# Reading an antibody interface with TsaE, side chain by side chain

The target was the tRNA threonylcarbamoyladenosine biosynthesis protein TsaE from Leeuwenhoekiella, possibly a single domain of it: MTIAYGLDEVDEVAQKIIEYSKHKIILFEGNLGAGKTTLIKALVRALGSKEYVSSPTFSLLNEYQTEDGDPIYHMDLYRLKTENEAFDLGLEEVLENDFWKFIEWPDKINSLLSSNYHSAKIISTNEKKRSLEFI

The starting binder was an antibody Fv, made of heavy and light variable domains: VH: EVQLVQSGAEVKKPGSSVKVSCKASGGSLRYGLTSWVRQAPGQGLEWMGGIIPGLGLLNYAQKFQGRVTITADESTSTAYMELSSLRSEDTAVYYCARRLYSREGKSVTSWGQGTLVTVSS VL: NFMLTQPHSVSESPGKTVTISCTRSSGSFGNYLAYWYQQRPGSAPTTVIYRHSNRPSGVPDRFSGSIDSSSNSASLTISGLKTEDEADYYCQSSDPSLVSWVFGGGTKLTVL

The predicted pose of the binder on its target:
């Protein structure tokens, strides 16, 4: 699925991604500033989240809850150093459950993943427009 | 195996605060979950809060929200739990518990020896 | 919020088998790991089962753990009961937050 969108349409794109998804793991690819985090925040809103569980200054993992109390995980693995660090932090336990996971910079966790995930590739076409390839 | 050594027993007055320490040997507190659990005399185990410093995750049980502060000093491998506005019903043994994760999926919980906090008027 | 419900007490004779149940009120045990702790009087808890069914090193193989998805329960089974098995037993699982725990109320095991 491929979608061209403006940043003012991000909530509509998020709804389409949720409706289209067969798996609850989505890997986000794209350059720094491509709009990965903006779309993830829209996805979290679309799932009915009101607030996140923790708010440290610098965090690899943010937790949110759906209206039903199920967790939503947002991982930004840009600063993850090694795959062994992912194990030492307990990320395997998060990846094994059947809850939504939105993952930026997934390179270091490839061996932790099954075949049950989607890929969202985002390309900035100009300052206000994006192209999403979702598979 | 990680050993957890806690600070000694304390006697406190109502309305004061207590800060219990938990020093981990054989590893960094950056990795794994450190939880605080208390047990009042003759009662069961009650979770107070937990922290994973490397993920930036910190959460408190709703019952203790606003009275408990959990911190970790990675340079000394020491976790802290501070409970304020103490009441007589806060008399309990306070445990730190640590869950390390590994590639082999071993996530055994290690327990500190416990710290008795007595709150008396 | 969810609860873990255990029987208050169980008793059984040496050499027999006992099973202690732990029922989760909401959210599936399939998504949240079950742990079991043994606590003798005056002592800190120790882990006897982690991640549903695994034994730490040094725990006898007569201790076993399982889950049943249809009843949303975890079970600790102790076969060949010995008098040193007399203790309180707690189940523990996560609430929806990764770092948050809930304990069962505990079960006093008496070996007669």
């Amino acid at each position: 699925m491929t979608i061209a969108y403006g940043l003012d349409e991000v909530d509509e794109v998020a709804q389409k991604i949720i409706e289209y998804s067969k798996h609850k793991i989505i890997l986000f690819e794209g350059n720094l500033g491509a709009g990965k985090t903006t779309l993830i925040k829209a996805l979290v809103r679309a799932l009915g989240s009101k607030e996140y569980v923790s708010s440290p200054t610098f965090s690899l993992l943010n937790e949110y809850q759906t209206e039903d109390g199920d967790p939503i995980y947002h991982m930004d693995l840009y600063r993850l150093k090694t795959e062994n660090e992912a194990f030492d932090l307990g990320l395997e336990e998060v990846l094994e459950n059947d809850f939504w996971k939105f993952i930026e910079w997934p390179d270091k966790i490839n061996s932790l993943l099954s075949s049950n995930y989607h890929s969202a590739k985002i390309i900035s076409t100009n300052e206000k427009k994006r192209s999403l390839e979702f598979i | 195996e990680v050993q957890l050594v806690q600070s000694g027993a304390e006697v406190k007055k109502p309305g004061s605060s207590v800060k219990v320490s938990c020093k981990a040997s054989g590893g960094s507190l950056r990795y794994g979950l450190t939880s605080w659990v208390r047990q009042a005399p003759g009662q069961g185990l009650e979770w107070m809060g937990g922290i994973i410093p490397g993920l930036g995750l910190l959460n408190y049980a709703q019952k203790f929200q606003g009275r408990v502060t959990i911190t970790a000093d990675e340079s000394t491998s020491t976790a802290y739990m501070e409970l304020s506005s103490l009441r007589s019903e806060d008399t309990a043994v306070y445990y730190c518990a640590r869950r390390l994760y590994s590639r082999e999926g071993k996530s055994v919980t290690s327990w500190g020896q416990g710290t008795l906090v007595t709150v008396s008027s | 919020n969810f609860m873990l419900t255990q029987p208050h007490s169980v008793s059984e004779s040496p050499g027999k088998t006992v099973t202690i149940s732990c029922t989760r009120s909401s959210g599936s045990f399939g998504n949240y790991l079950a742990y079991w702790y043994q606590q003798r009087p005056g002592s800190a808890p120790t882990t006897v089962i982690y991640r549903h069914s695994n034994r730490p090193s040094g725990v006898p193989d007569r201790f076993s753990g399982s889950i049943d998805s249809s009843s949303n329960s975890a079970s600790l089974t102790i076969s060949g009961l010995k008098t040193e098995d007399e203790a309180d037993y707690y189940c523990q699982s996560s609430d929806p937050s990764l770092v948050s725990w809930v304990f069962g109320g505990g079960t006093k095991l008496t070996v007669l």

The site on TsaE mixed acidic and greasy surfaces. A helical stretch from Glu83 to Glu96 set carboxylates around Phe87, Leu89, Leu91 and Val94. Nearby, a strand presented Leu61 and Glu63, and loops supplied Leu60, Asp98 and Phe99. The heavy chain covered the leucines and the start of the helical stretch, the light chain took its far end, and both reached the target's Glu63.

All structures and binding effects here came from computation, not measurement. Residues are numbered sequentially along each chain, without an antibody numbering scheme. Binder residues are labelled heavy or light, and each design was built on the running best, initially the starting Fv.

## The heavy CDR loops and their light-chain partners

The first design changed heavy glycine 54 to lysine and heavy serine 102 to arginine. For binding to the target, the pair was predicted to be detrimental. Heavy Lys54 rested against target Leu89, which the glycine had only grazed, while heavy Arg102 merely brushed target Phe87 and Glu92. Neither new charge found a salt bridge on this acidic surface. Meanwhile heavy Arg30 lost its bridge to target Glu85, and heavy Leu57 left target Leu61. The blame could not be divided between the substitutions.

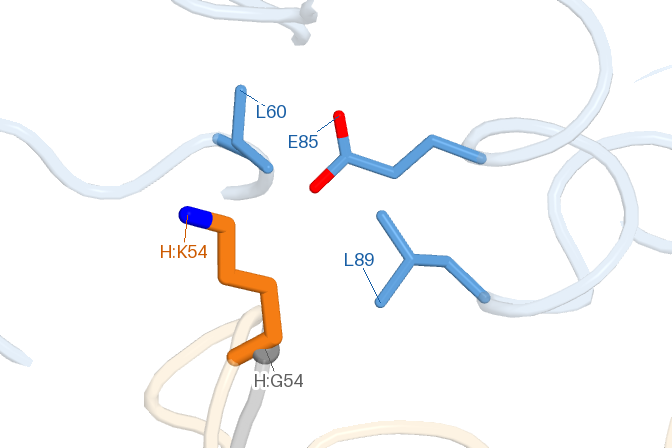
Heavy glycine 54 to lysine, with the old residue in gray, the new side chain in orange, and target Leu60, Glu85 and Leu89 in blue. These views use one predicted model apiece and draw its polar contacts as dashes; the description keeps to bonds found in a majority of the models.

With heavy arginine 103 to methionine and light serine 97 to valine, the binder's predicted hold on the target loosened sharply. Heavy Arg103 had formed a salt bridge with target Glu83 and leaned on Phe87, while light Ser97 had hydrogen-bonded to target Glu63. Methionine has no charge and valine no hydroxyl, so neither could reproduce those polar contacts. The complex could not be modelled reliably, however, and the new contacts remained unknown.

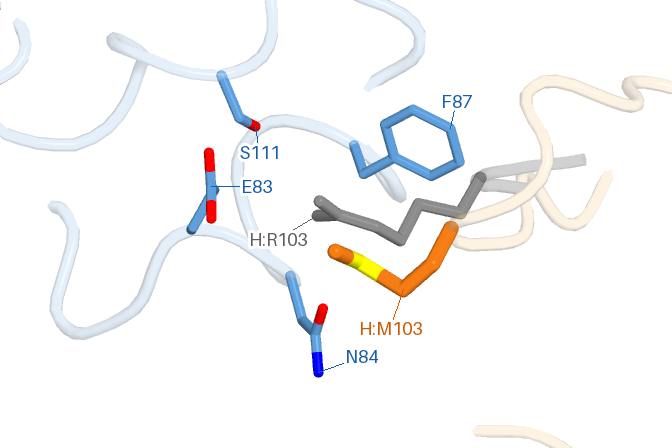
Heavy arginine 103 to methionine, with target Glu83, Asn84, Phe87 and Ser111.

The modelled complex suggested that heavy proline 53 to leucine tightened binding relative to the running best. Neither residue at this CDR-H2 position made lasting contact with TsaE. Elsewhere, light Asn31 gained packing against target Asp98, and heavy Leu57 lost it against target Leu61. Replacing a rigid proline may have let the loop settle differently, but the contacts did not explain the gain. The substitution was carried forward.

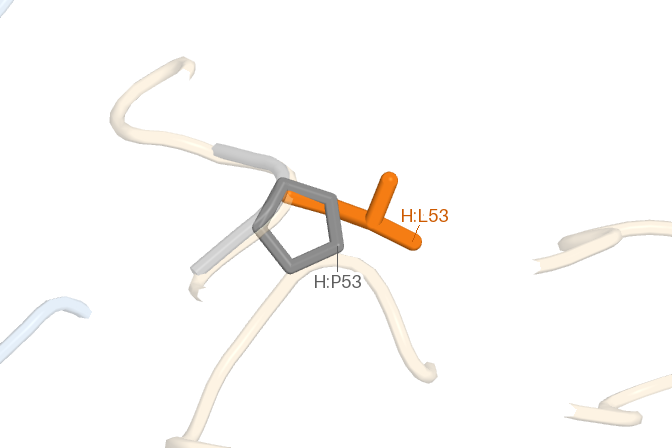
Heavy proline 53 to leucine, with no target residue near enough to draw.

The binder bearing heavy tyrosine 31 to histidine was expected to stick to the target worse than the running best. In CDR-H1, the tyrosine had hydrogen-bonded to target Glu85 and lain across Glu85, Asp88 and Leu89. Histidine kept only the packing on Asp88 and Leu89, probably because it lacks the reach of a tyrosine hydroxyl. Heavy Arg30 also ended up near target Lys81, bringing like charges together. The tyrosine stayed.

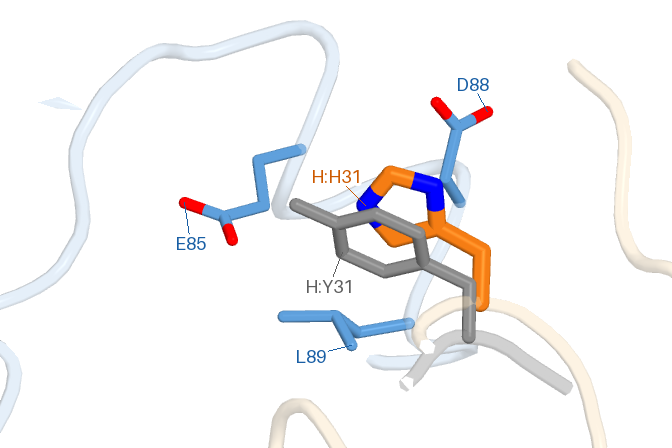
Heavy tyrosine 31 to histidine, beside target Glu85, Asp88 and Leu89.

Changing heavy glycine 54 to tyrosine along with light arginine 51 to tyrosine was computed to be severely detrimental to binding. Light Arg51, in CDR-L2, had formed salt bridges with target Glu93 and Glu96, which a neutral ring cannot replace. Heavy Gly54 had sat just beside target Leu60 and Leu89, where a bulky side chain may have been hard to accommodate. No dependable binding geometry emerged to test either idea, and both substitutions were dropped.

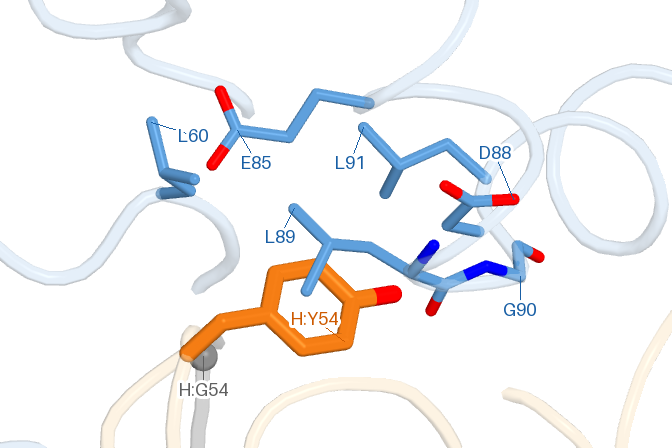
Heavy glycine 54 to tyrosine, with the variant laid onto the earlier design's pose near target Leu60, Glu85, Asp88, Leu89, Gly90 and Leu91.

With heavy tyrosine 101 to leucine, the modelled grip on TsaE loosened. This CDR-H3 tyrosine had spread over target Asp88, Leu89, Gly90 and Glu93, whereas leucine only skimmed the area. Glycine leaves backbone exposed, and a flat ring plausibly covered that surface better than a shorter, branched side chain. Heavy Arg103 also lost its polar contacts with target Glu83 and Asn84. The tyrosine was retained.

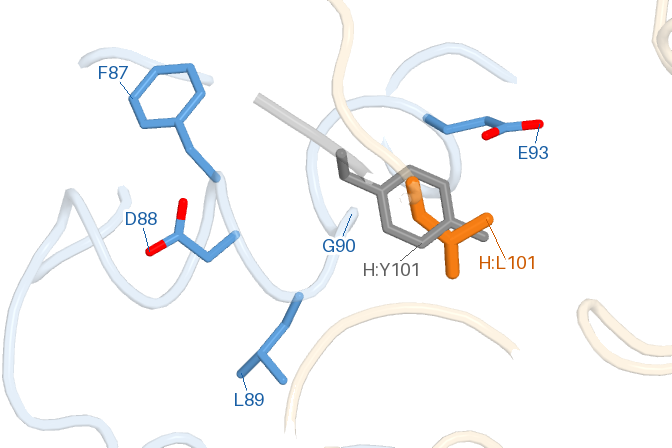
Heavy tyrosine 101 to leucine, with target Phe87, Asp88, Leu89, Gly90 and Glu93.

The model indicated that heavy arginine 103 to leucine weakened binding compared with the running best. Arginine had bridged to target Glu83, hydrogen-bonded to Asn84 and rested on Phe87, while leucine found no stable partner. Losing those contacts may have contributed in this design, although that alone did not establish a need for arginine. The leucine was not kept.

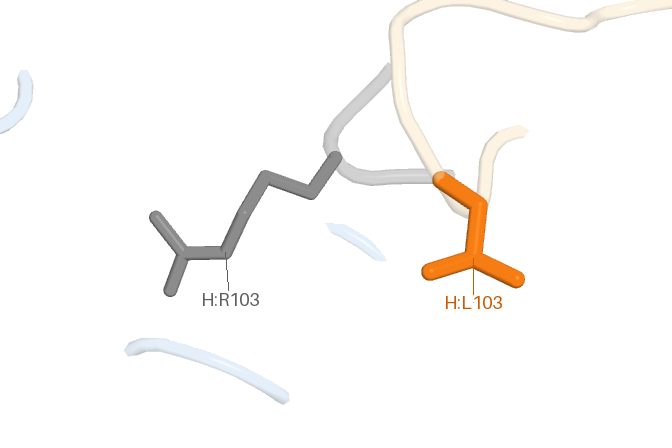
Heavy arginine 103 to leucine, with the old binder laid onto the new pose and no target residue close enough to draw.

A binder carrying both heavy tyrosine 31 to histidine and light arginine 51 to alanine was predicted to stick less well than the running best. Histidine again gave up target Glu85, and alanine offered nothing in place of the salt bridges to target Glu93 and Glu96. Since the histidine had been unfavorable alone, the cost of removing light Arg51 remained uncertain. Neither substitution went forward.

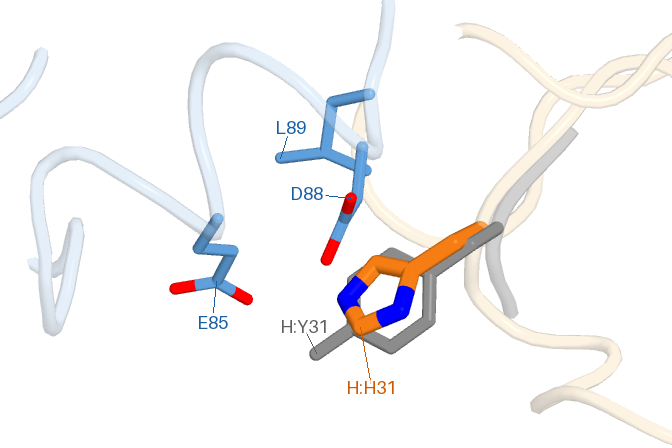
Heavy tyrosine 31 to histidine in the paired design, with target Glu85, Asp88 and Leu89.

## Along the target's strands

For predicted binding, light proline 96 to serine was essentially neutral. The CDR-L3 proline had nestled against target Gln65 and Pro71. Serine preserved that packing and added a hydrogen bond to Gln65. An exposed hydrogen bond competes with water, which may be why it brought no clear benefit, and the proline stayed.

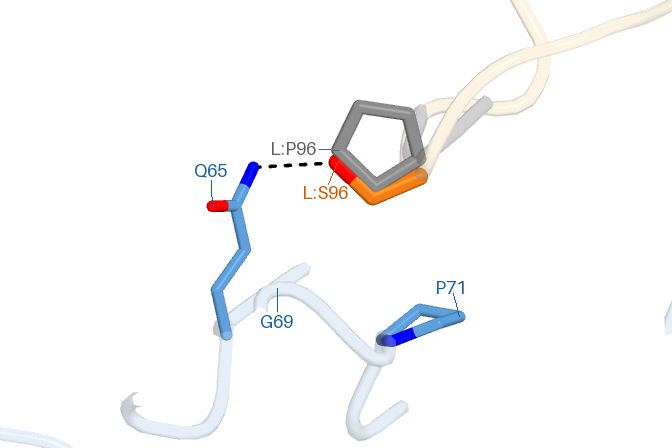
Light proline 96 to serine, near target Gln65, Gly69 and Pro71.

With heavy leucine 57 to arginine, the computed hold on the target became far looser. The CDR-H2 leucine had packed against target Glu63, and arginine kept that contact while adding a salt bridge. But light Ser97 lost its hydrogen bond to the same glutamate, light Pro96 left target Gln65, and heavy Tyr31 lost its hydrogen bond to target Glu85. The new charge pair apparently disturbed an arrangement worth more than itself, and the design was set aside.

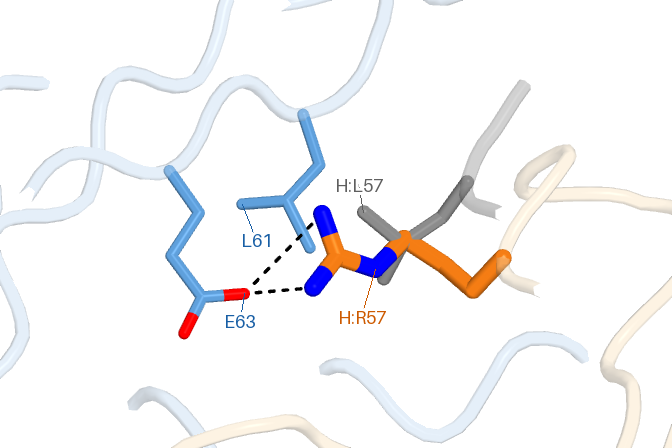
Heavy leucine 57 to arginine, beside target Leu61 and Glu63.

The modelled complex suggested that light aspartate 95 to glycine strengthened binding over the running best. Neither residue touched TsaE consistently, but nearby light Leu98 gained packing against target Tyr73. Glycine may have allowed CDR-L3 to adjust, or removing a negative charge may have eased repulsion from the acidic site. This design became the running best.

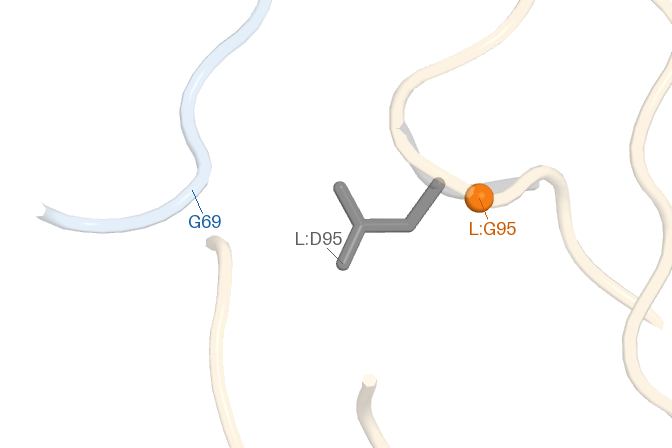
Light aspartate 95 to glycine, with target Gly69.

## Around the helical stretch and its edges

The binder bearing heavy arginine 103 to glycine was expected to stick about as well as the running best. Its contacts with target Glu83, Asn84 and Phe87 at that position vanished, and light Leu98 slipped off target Tyr73. The arginine therefore seemed dispensable here. Leucine had fared worse in an earlier background after losing the same partners, a difference the contacts did not explain. With no clear gain, the arginine remained.

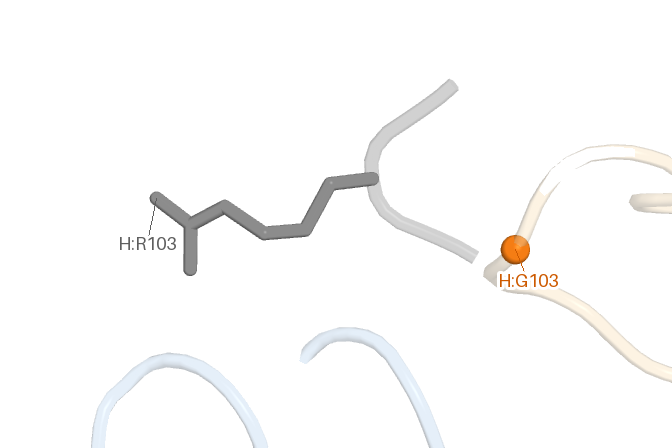
Heavy arginine 103 to glycine, with the old binder laid onto the new pose and no target residue within drawing distance.

Together, heavy threonine 109 to aspartate and light leucine 98 to phenylalanine were predicted to be beneficial for binding. Heavy position 109, in CDR-H3, had no persistent target contact before or after. Light Phe98 kept the backbone hydrogen bond to target Glu63 and the packing on Val94, but traded Leu61 and Tyr73 on the strands for Gly90 and Glu93 in the helical stretch. Heavy Tyr101 came away from target Glu93, and light Pro96 from target Pro71. The ring's fit was a plausible source of the gain, though an indirect effect of the aspartate could not be excluded. Both substitutions were carried forward.

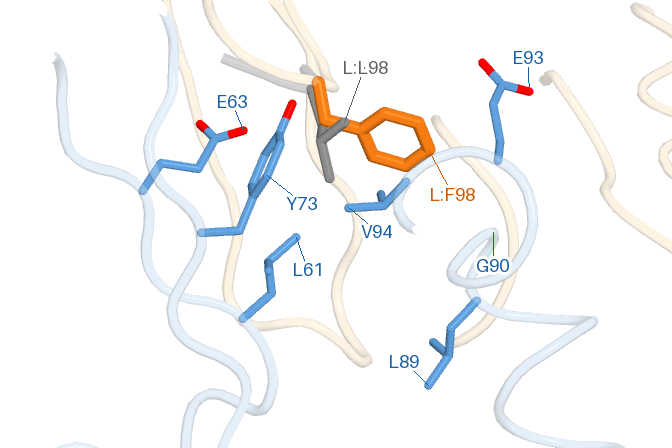
Light leucine 98 to phenylalanine, among target Leu61, Glu63, Tyr73, Leu89, Gly90, Glu93 and Val94.

With light proline 96 to aspartate, the predicted hold was about unchanged. Packing against target Gln65 gave way to a hydrogen bond with it. As with serine, a polar contact here seemed to be worth little extra, and the running best kept its proline.

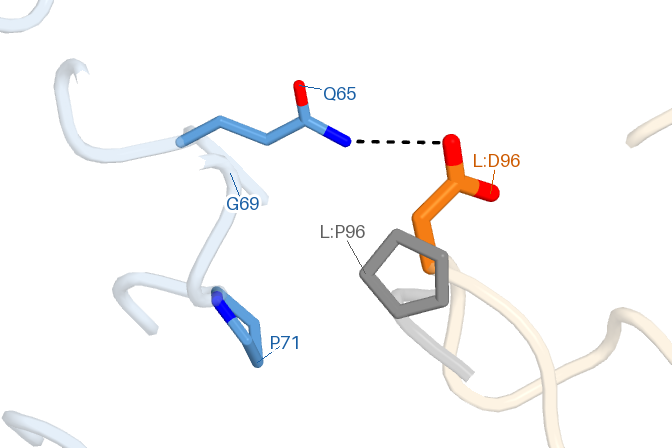
Light proline 96 to aspartate, near target Gln65, Gly69 and Pro71.

The model suggested that light tyrosine 35 to histidine left binding much as it was in the running best. The CDR-L1 tyrosine had only grazed target Glu93, and histidine made no lasting contact, so there was probably little to lose. The substitution was not adopted.

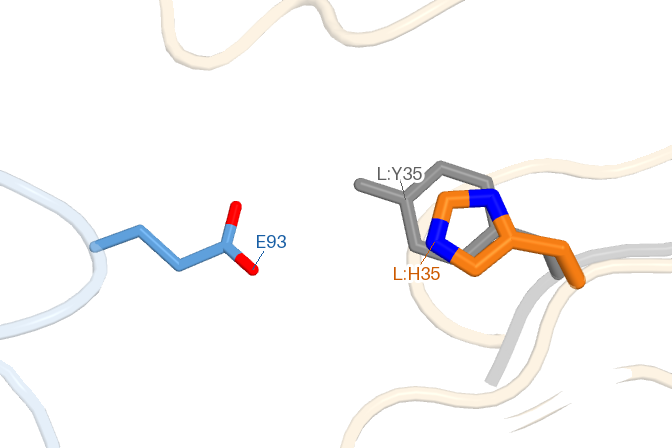
Light tyrosine 35 to histidine, with target Glu93.

The binder bearing heavy arginine 103 to methionine was computed to stick roughly as well as the running best. Methionine still lay against target Phe87 but gave up Glu83 and Asn84, again suggesting that those polar contacts were optional in this background. That cast suspicion on light serine 97 to valine in the earlier pairing, although the intervening substitutions prevented a firm conclusion. The arginine stayed.

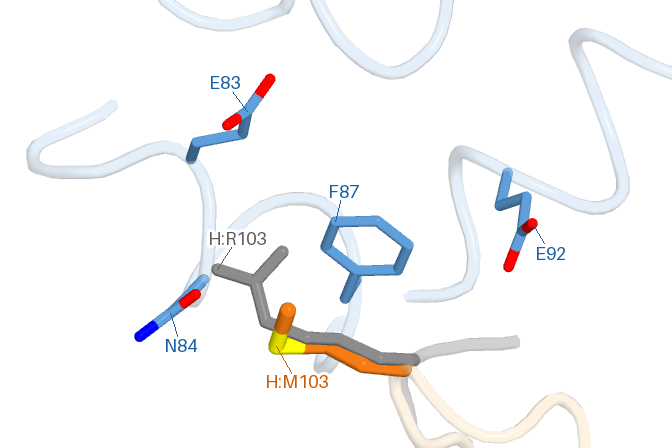
Heavy arginine 103 to methionine, with target Glu83, Asn84, Phe87 and Glu92.

## The interface as a whole

The best design combined heavy proline 53 to leucine, heavy threonine 109 to aspartate, light aspartate 95 to glycine and light leucine 98 to phenylalanine. It was predicted to bind far better than the starting Fv, and its interface was modelled with confidence.

Its sequence was: VH: EVQLVQSGAEVKKPGSSVKVSCKASGGSLRYGLTSWVRQAPGQGLEWMGGIILGLGLLNYAQKFQGRVTITADESTSTAYMELSSLRSEDTAVYYCARRLYSREGKSVDSWGQGTLVTVSS VL: NFMLTQPHSVSESPGKTVTISCTRSSGSFGNYLAYWYQQRPGSAPTTVIYRHSNRPSGVPDRFSGSIDSSSNSASLTISGLKTEDEADYYCQSSGPSFVSWVFGGGTKLTVL

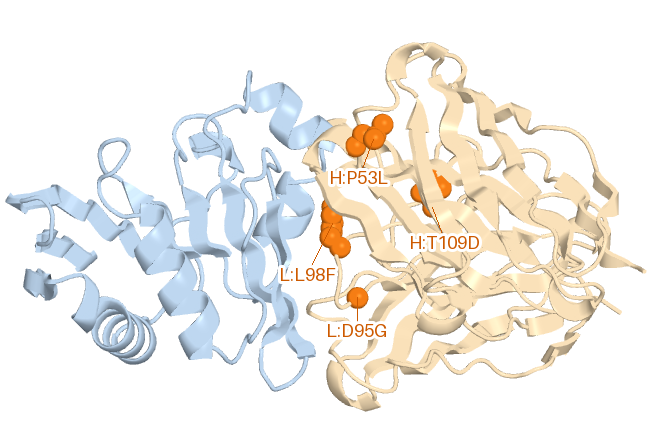
The whole final complex, with the target in pale blue, the binder in pale orange and the side chains that differ from the start as orange spheres.

The predictions favored aromatic side chains against TsaE's helical stretch: heavy Tyr31 reaching target Glu85, heavy Tyr101 covering target Leu89 and Gly90, and, in combination with heavy Asp109, light Phe98 against target Gly90, Glu93 and Val94. They also favored heavy Leu53 and light Gly95, which presumably helped indirectly.

The best model retained greasy heavy Leu55 on the target's leucine patch, light Asn31 and Tyr32 on target Phe99, and positive heavy Arg30 and light Arg51 opposite the helical glutamates, though none was varied alone. At target Glu63, the preferred arrangement was packing from heavy Leu57 with hydrogen bonds from light Ser97 and the backbone of light Phe98. Light positions 35 and 96 tolerated the substitutions tried, as did heavy 103 in the later designs.

The predictions argued against shrinking heavy Tyr31 or Tyr101 and, less certainly, against enlarging heavy Gly54 or removing the hydroxyl of light Ser97. They also gave no support to adding positive charge simply because the site was acidic: arginine at heavy 57 made its salt bridge, yet the contacts already holding that region were the ones to preserve.